Substitutions in a nanobody against Bacteroides ribose 5-phosphate isomerase A

The site on Bacteroides ribose 5-phosphate isomerase A posed a mixed chemical problem. Its helices, strands and loops placed greasy side chains beside charges of both signs, so a binder had to cover nonpolar surface without stranding polar groups away from water. All structures and binding outcomes described here were computed, not measured.

Target sequence: MIKSDKLIANLEYLDNISNKREKKILAEKILPNVKDGDVIGVGSGTTSLIALQMINEKIQNENISIKVIPTSLEISFMCCSFGIPITNLTSNHPDWIFDGADEVDESLNLIKGRGGAMFKEKLLFHSTDKVFVLVDKSKLVKKLCSNFPIPVEIFPNSVVYVEEQLKNLGAYKQLLRNGKGKDGPTITENGNLIIDAWFDNITENLEKDIKLITGVIESGLFLNYKFDLLLP

Starting nanobody: QVQLQESGGGLVQAGGSLRLSCAASGSIGSINYWGWYRQAPGKQRELVAAIFSLGTELYANSVKGRFTISRDNAANTVYLQMNSLKPEDTAVYYCNVKAAASISYVANYWGQGTQVTVSS

Co-folded model of the target and the binder:
Amino acid sequence: MIKSDKLIANLEYLDNISNKREKKILAEKILPNVKDGDVIGVGSGTTSLIALQMINEKIQNENISIKVIPTSLEISFMCCSFGIPITNLTSNHPDWIFDGADEVDESLNLIKGRGGAMFKEKLLFHSTDKVFVLVDKSKLVKKLCSNFPIPVEIFPNSVVYVEEQLKNLGAYKQLLRNGKGKDGPTITENGNLIIDAWFDNITENLEKDIKLITGVIESGLFLNYKFDLLLP
Amino acid sequence: QVQLQESGGGLVQAGGSLRLSCAASGSIGSINYWGWYRQAPGKQRELVAAIFSLGTELYANSVKGRFTISRDNAANTVYLQMNSLKPEDTAVYYCNVKAAASISYVANYWGQGTQVTVSS
């Protein structure tokens, strides 16, 4: 177990979080699920960061031990700063997982992947039947792609091919996601690029059809997944 | 396979009450979600109320304070108590169940619908 108060323990992650009160209320709703010996899958983003902070307070106060399967370096570094051991799906099966979402429609389908962690997030959703999705009301939409596109993580040398295939599936707008603080496009932690794609019609097969495109690693579209939705 | 039996619809005067029921039977995996939806003629189907396996409840703004969703897990049944009914609540009400189909996915089941008509 590594505990660090150095560069990776940057509290700036926690200082600039919007809707912090609502995210704390959401986090409080999952605290009763935390048990000694749990392996917990932890999604990426600010809701998950606040929930992880509150889980750390609980485990310290109650002298219990957990392991985390992170979805990103963001979560990994936070675990390191708290002294929480990290693990992975090679070594452990999660007892339960939690994550946020960018959009949730009235049929409980999701868009995720604004932070670029969609592959590991979806892998966790597939790894257990105990999944919690924590969202505030701003994420509720009537129709997916109302506020955010569907992100698609792709092999770097496949951009033109994948763009054409997404257009054939009905994408009416696509953007290669630009990097921030660097030249060129966003690079995921897996070394891949992201195409953000807008669809007017989300058919029941769209997630699978996107996944079948050679060059696609994963999409942020989650259709008919098993989870419990939590609201503040 | 899975069958949903809706009941409790009908004609009621404005200000009245109705209680809808939806019973699930057949080869059902664990139920993660019960939803009540409604569709008025010429309009899109909309969510009215939902209850999740852990007890989270969701209500459309138009029905908050008037409608209450509840369930009896032993009977695989969900209820919608509809109080202070208004003419704009007139619609066909549908039950939706999401039940485990695999470790990761749910299957969706829909009822046939029950008519609710609120007269002025």

Residues were numbered sequentially along each chain, without an antibody numbering scheme. Each mutant was made from the parent sequence, the best nanobody so far, and its substitutions were carried forward only if it improved on that parent.

The first mutant combined Ser53→Pro and Leu58→Met in CDR2 with Asn108→Asp in CDR3. Ser53 had hydrogen-bonded to target Asp228, Leu58 had grazed target Leu140 and Leu231, and Asn108 had hydrogen-bonded to target Asn224. Predicted binding was far worse than the parent's, and no reliable pose emerged. Proline and aspartate both lack side-chain hydrogen-bond donors, which may have mattered, but the three effects could not be separated.

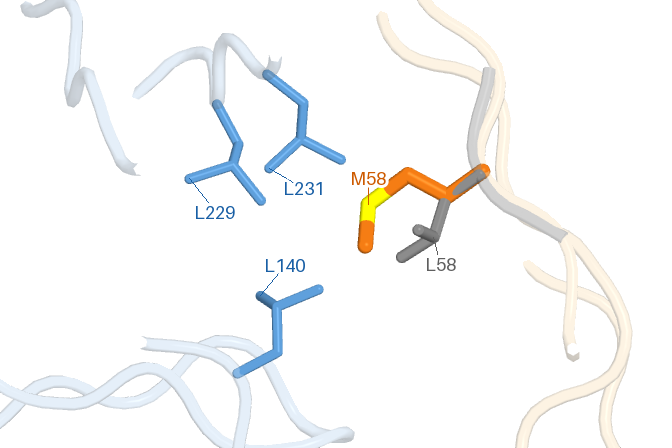
Leu58→Met on the parent pose near target Leu140, Leu229 and Leu231, with the old side chain gray, the new one orange and target residues blue. These views use one predicted model apiece and draw its polar contacts as dashes; the text follows the consensus of the predictions, so the two can differ.

Lys98→Asp changed a CDR3 residue that had hydrogen-bonded to the backbone of target Ser107 and rested against target Leu108. Its effect was to reduce modelled binding sharply, leaving the pose uncertain. A short acid probably could neither reach that backbone nor donate to it.

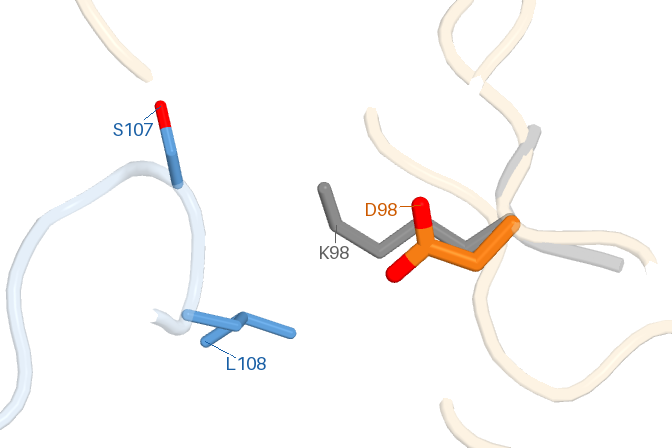
Lys98→Asp on the parent pose, beside target Ser107 and Leu108.

Ala100→Gln lengthened a CDR3 side chain that had lain against target Lys226. With the parent as baseline, predicted affinity stayed about level, so the substitution was not kept. Gln100 hydrogen-bonded to the backbone of target Asn224 and the pose shifted. The binder's Tyr37 and Ser53 lost hydrogen bonds, Thr56 switched from target Leu229 to Asp228, and Leu54 met target Lys130. Gains and losses apparently cancelled.

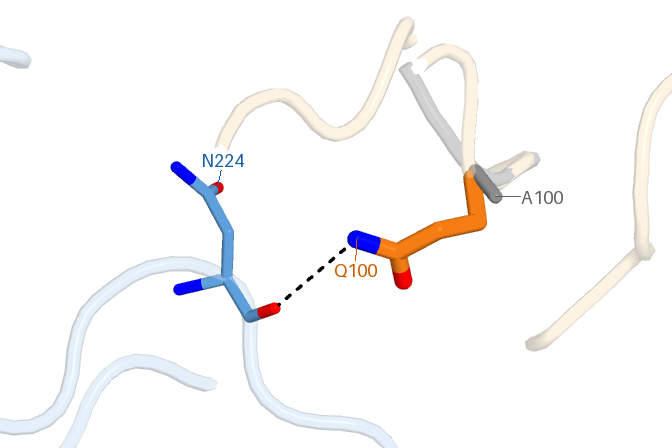
Ala100→Gln near target Asn224, with the parent laid onto the mutant's pose.

Ser30→Ala in CDR1 came with Ser104→Ile and Tyr105→Leu in CDR3. Ser30 had brushed target Lys226. Ser104 had nestled against target His126, hydrogen-bonding to its side chain and backbone, and had paired backbones with Lys226. Tyr105 had contacted target His126 and Tyr225, hydrogen-bonding to the latter. By the model's reckoning, this was a much weaker binder, with no dependable pose. Removing both CDR3 hydroxyls was a plausible cause.

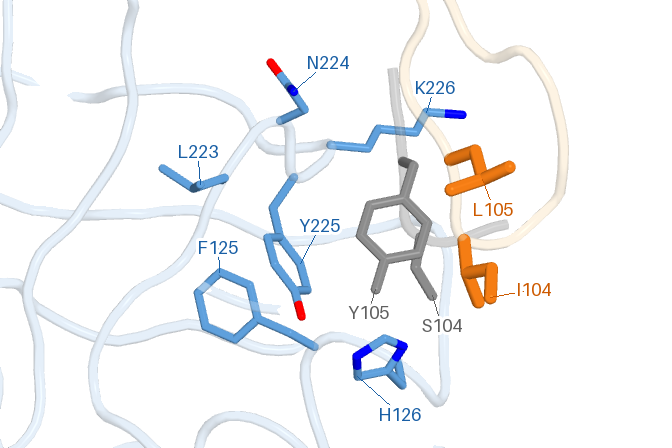
Ser104→Ile and Tyr105→Leu on the parent pose, near target His126, Tyr225 and Lys226.

Another mutant joined Asn32→Tyr, Glu57→Thr and Tyr105→Phe, one in each CDR. Asn32 had leaned on target Lys226, Glu57 had lacked a steady partner, and Tyr105 had hydrogen-bonded to target Tyr225. Against the parent, it likely lost heavily on binding, and it could not be placed with confidence. Either added bulk at 32 or the missing hydroxyl at 105 could have contributed.

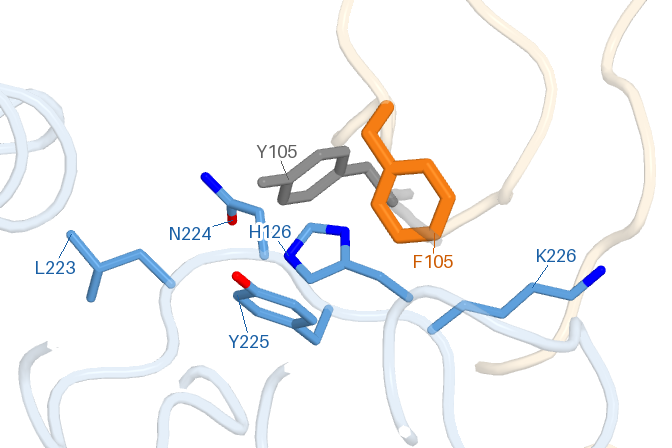
Tyr105→Phe on the parent pose, near target His126 and Tyr225.

Ser30→Leu and Ser104→Thr altered the serines that had skimmed target Lys226 and bonded to target His126, respectively. The pair was predicted to leave the nanobody a poorer binder. Leu30 still made only glancing contact. Thr104 kept its bonds to the His126 side chain and Lys226 backbone and reached target Tyr225, but lost the His126 backbone bond, while the binder's Thr56 lost its bond to target Leu229. The extra methyl may have crowded a snug position.

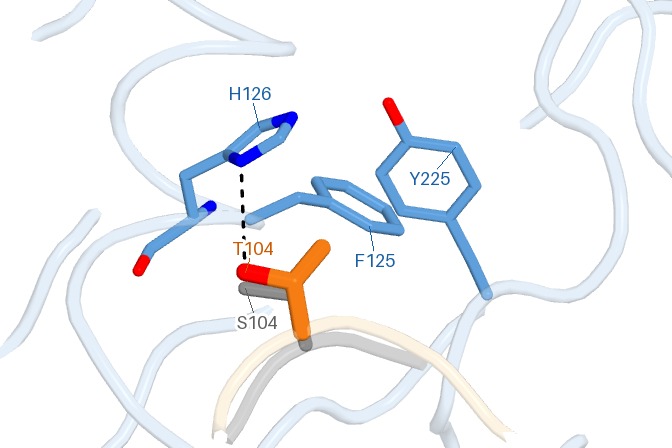
Ser104→Thr beside target Phe125, His126 and Tyr225.

Tyr33→Arg in CDR1, Phe52→Tyr in CDR2 and Lys98→Asp changed three residues that had all touched target Leu108, with Phe52 also covering target Leu229. Computed binding was far below the parent's, without a trustworthy pose. Polar groups may have suited this leucine patch poorly, but Lys98→Asp alone had been enough for such a loss.

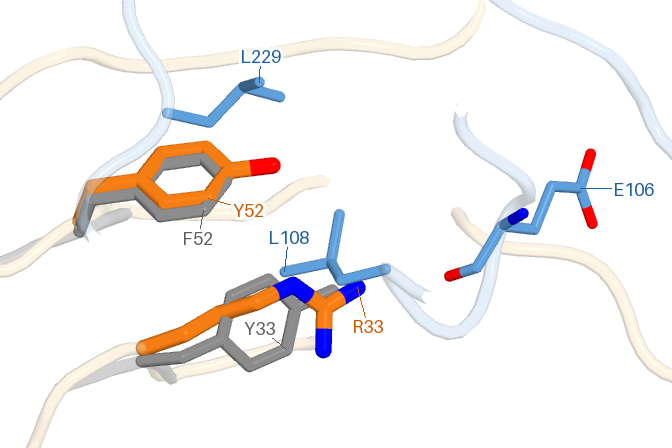
Phe52→Tyr and Tyr33→Arg on the parent pose, near target Glu106, Leu108 and Leu229.

Ser104→Leu, by itself, replaced the serine hydrogen-bonded to target His126. What it did, in the model, was cut binding severely and leave no clear pose. Together with the isoleucine and threonine mutants, this suggested a position needing both small size and a hydroxyl.

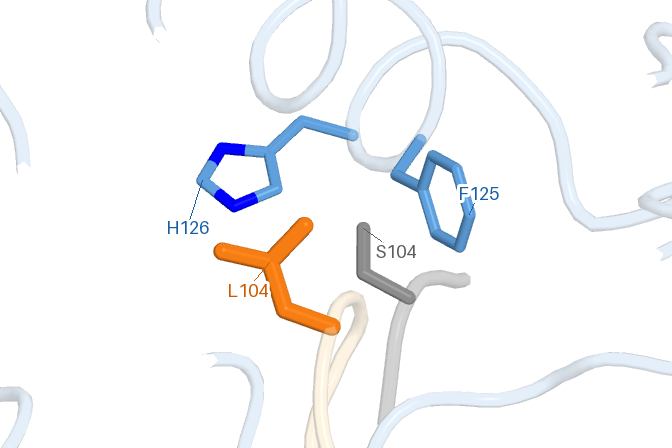
Ser104→Leu beside target Phe125 and His126.

Leu58→Phe, Lys98→Leu and Val106→Leu were tried together. Leu58 had grazed target Leu140 and Leu231, and Lys98 had bonded to target Ser107. Val106, in CDR3, had paired backbones with target Asn224 and lain against it and Lys226. Relative to the parent, predicted affinity fell steeply, and the pose was unresolved. Leucine could not supply the side-chain hydrogen bond at 98, although the larger residues at 58 and 106 might also have interfered.

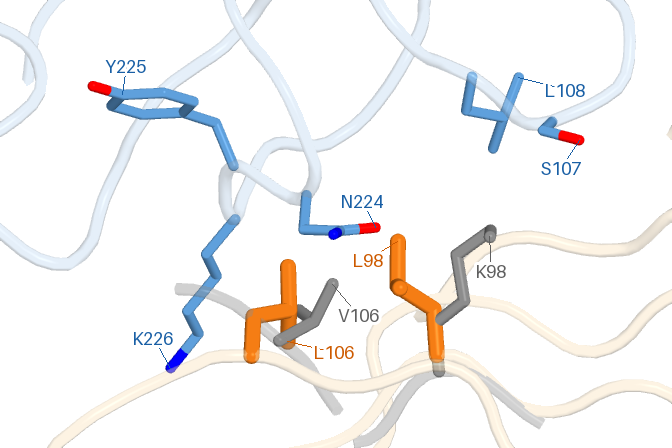
Val106→Leu and Lys98→Leu on the parent pose, near target Ser107, Leu108, Asn224 and Lys226.

Lys98→Asn put a neutral amide in place of the lysine that had spanned target Ser107 and Leu108. The model judged it a far weaker binder and found no convincing pose. Aspartate's negative charge was thus probably not the whole problem there; lysine's reach, its positive charge or both seemed to matter.

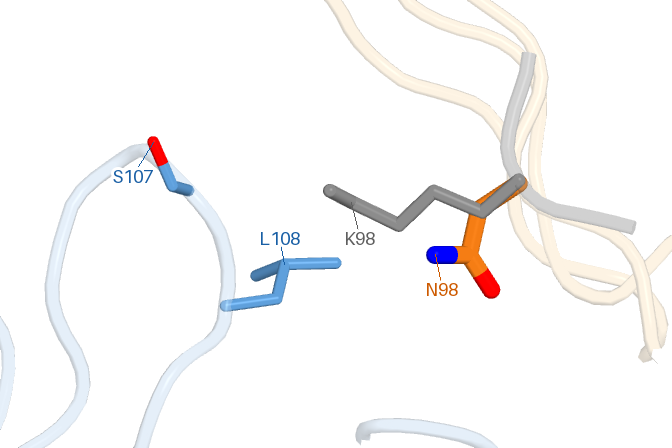
Lys98→Asn on the parent pose, beside target Ser107 and Leu108.

Asn32→Trp introduced an indole where the CDR1 asparagine had touched target Lys226. It likely lost to the parent on binding by a wide margin, with its placement uncertain. A large ring may not have fitted against this target loop, consistent with the earlier mutant carrying Tyr32.

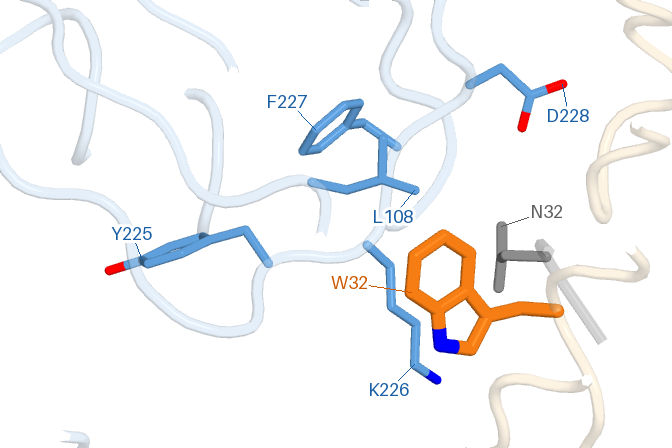
Asn32→Trp near target Leu108, Lys226, Phe227 and Asp228.

Ile103→Tyr changed a CDR3 residue that had rested on target Thr128 and Asp129. It was predicted to make a better binder and became the parent sequence. Tyr103 kept those contacts, added target Ser127, and hydrogen-bonded to that residue's backbone and to target His93. Elsewhere, the binder's Asn32 left Lys226 to bond with the target's Phe227 backbone, framework Glu46 formed a salt bridge with target Lys142, and Ser104 lost its His126 backbone bond. The gain could have come from the tyrosine's contacts or from this wider adjustment.

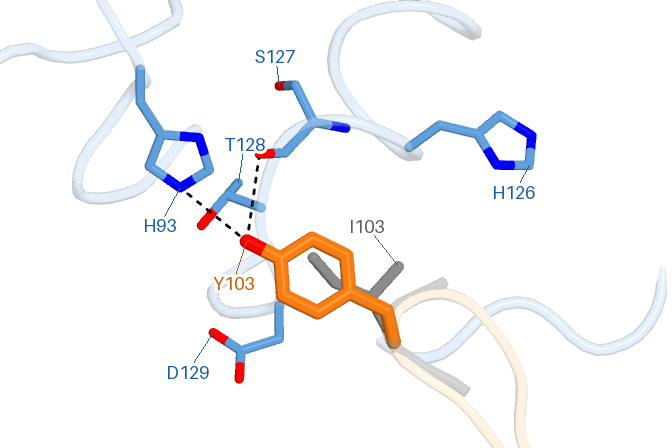
Ile103→Tyr among target His93, Ser127, Thr128 and Asp129.

Lys98→Arg, Ser102→Asn and Val106→Asp all fell in CDR3. Lys98 had engaged target Ser107 and Leu108, Ser102 had brushed target Lys226, and Val106 had contacted target Asn224 and Lys226. Modelled binding was far worse than the new parent's. Arg98 preserved the lysine's contacts, Asn102 found no steady partner, and Asp106 kept the backbone bond but no longer packed against Asn224. The binder's Asn32 slipped back from Phe227 to Lys226. Desolvating an acid at 106 may have been costly, though the contacts hardly explained so large a drop.

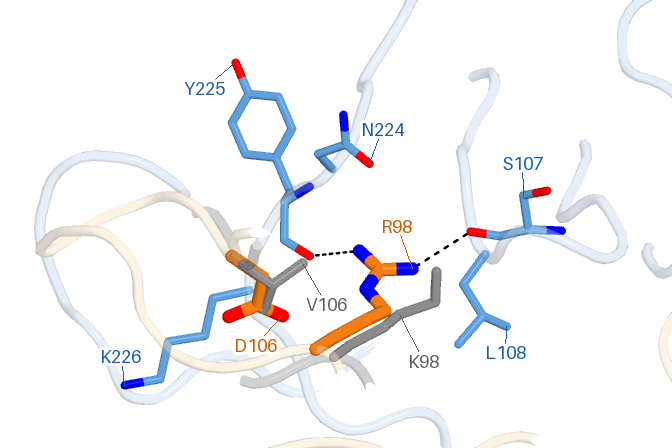
Val106→Asp and Lys98→Arg near target Ser107, Leu108, Asn224 and Lys226.

Phe52→Leu and Tyr103→Gly removed two rings, one covering target Leu108 and Leu229, the other contacting target His93 and Ser127 through Asp129. Their effect was to boost predicted binding, and this mutant became the parent sequence. Leu52 still met both leucines, whereas Gly103 made no lasting contact. The binder's Tyr33 bonded to the target's Glu106 backbone, Tyr37 moved from there to Ser107, Asn32 returned to Lys226, and the Glu46 salt bridge disappeared. The contacts gave no clear explanation. Glycine may have eased the loop's shape, and the tyrosine's bonds were apparently dispensable.

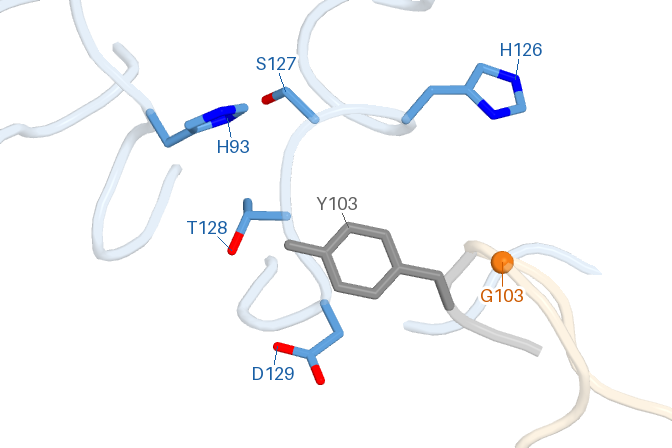
Tyr103→Gly near target His93, Ser127, Thr128 and Asp129.

Asn32→Ser and Leu54→His changed a CDR1 residue touching target Lys226 and a CDR2 residue lying on target Asp228 and Leu230. Taking the parent as baseline, they greatly lowered computed affinity. Ser32 merely grazed target Phe227, His54 kept the leucine's partners, and the binder's Lys98 regained a Ser107 backbone bond that the parent lacked. Serine may have been too short, or histidine too polar beside Leu230.

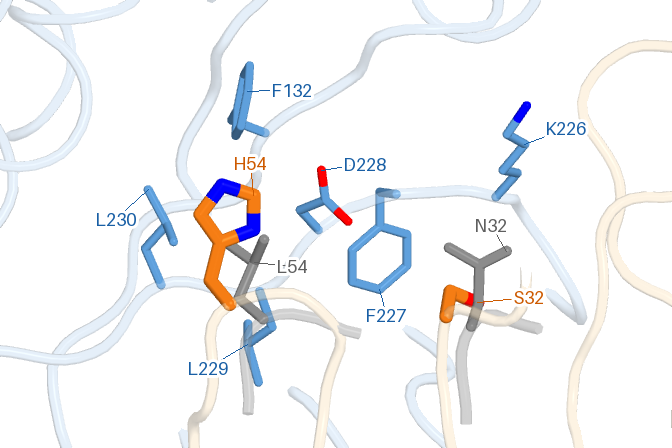
Leu54→His and Asn32→Ser near target Lys226, Phe227, Asp228 and Leu230.

Leu54→Asn came with Lys98→His and Asn108→Gln. Leu54 had covered target Asp228 and Leu230, Lys98 had rested on target Ser107, and Asn108 had bonded to target Asn224. The model rated this a much weaker binder and offered no credible pose. No single cause was isolated, though it again replaced Lys98 and made position 54 polar.

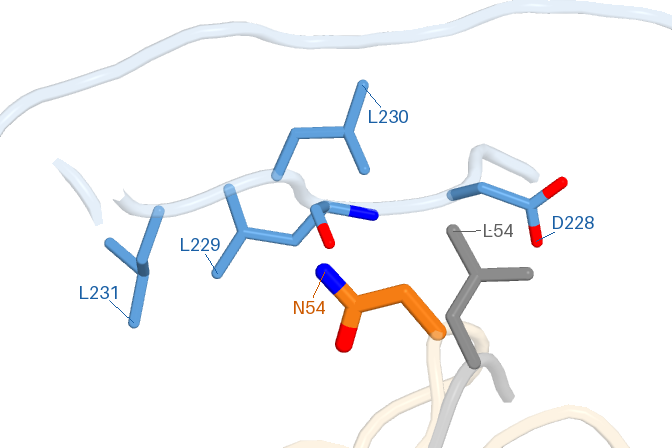
Leu54→Asn on the parent pose, near target Asp228 and Leu230.

Leu52→Phe, Leu54→Val and Ala100→Glu were combined. Leu52 had contacted target Leu108 and Leu229, Leu54 target Asp228 and Leu230, and Ala100 target Lys226. Against the parent, this mutant likely won on binding, and it was kept. Glu100 formed a salt bridge with Lys226, despite lying near the like-charged target Asp129. Phe52 added contact with Asp228, while Val54 touched only Asp228. The binder's Asn32 left Lys226 to bond with target Phe227 and Asp228, and Tyr37 returned to the Glu106 backbone as Tyr33 released it. Charge pairing was a plausible contributor, since neutral glutamine at 100 had brought no gain, but it was never tested alone.

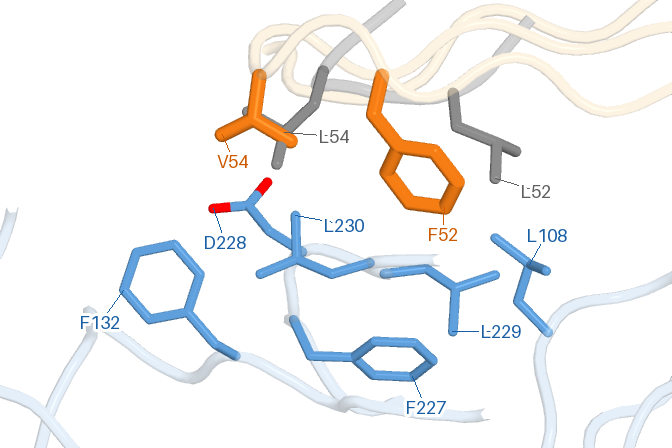
Leu52→Phe and Leu54→Val near target Leu108, Asp228, Leu229 and Leu230.

That mutant was the best overall, with a confidently modelled interface and far better predicted binding than the start. Its net substitutions were Leu54→Val, Ala100→Glu and Ile103→Gly.

Final nanobody: QVQLQESGGGLVQAGGSLRLSCAASGSIGSINYWGWYRQAPGKQRELVAAIFSVGTELYANSVKGRFTISRDNAANTVYLQMNSLKPEDTAVYYCNVKAEASGSYVANYWGQGTQVTVSS

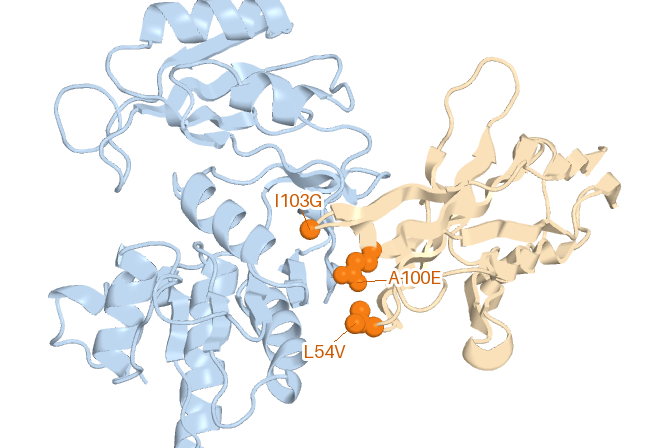
The whole final complex, with the target pale blue, the binder pale orange and side chains that differ from the start as orange spheres.

For this target, the predictions favored a CDR3 that paired backbones with target Asn224 and Lys226 through binder Val106 and Ser104. The clearest needs were a small hydroxyl at 104 facing target His126, lysine at 98 reaching target Ser107 and Leu108, and a compact amide such as asparagine at 32. Short or acidic residues at 98, greasy bulk at 104 and large rings at 32 were the changes to avoid.

More tentatively, the predictions favored retaining binder Tyr33, Tyr105 and Asn108, using phenylalanine or leucine at 52 over target Leu108 and Leu229, keeping 54 aliphatic, and placing an acid at 100 opposite target Lys226. Position 103 accommodated both tyrosine and glycine, and did not appear to need a target contact at all.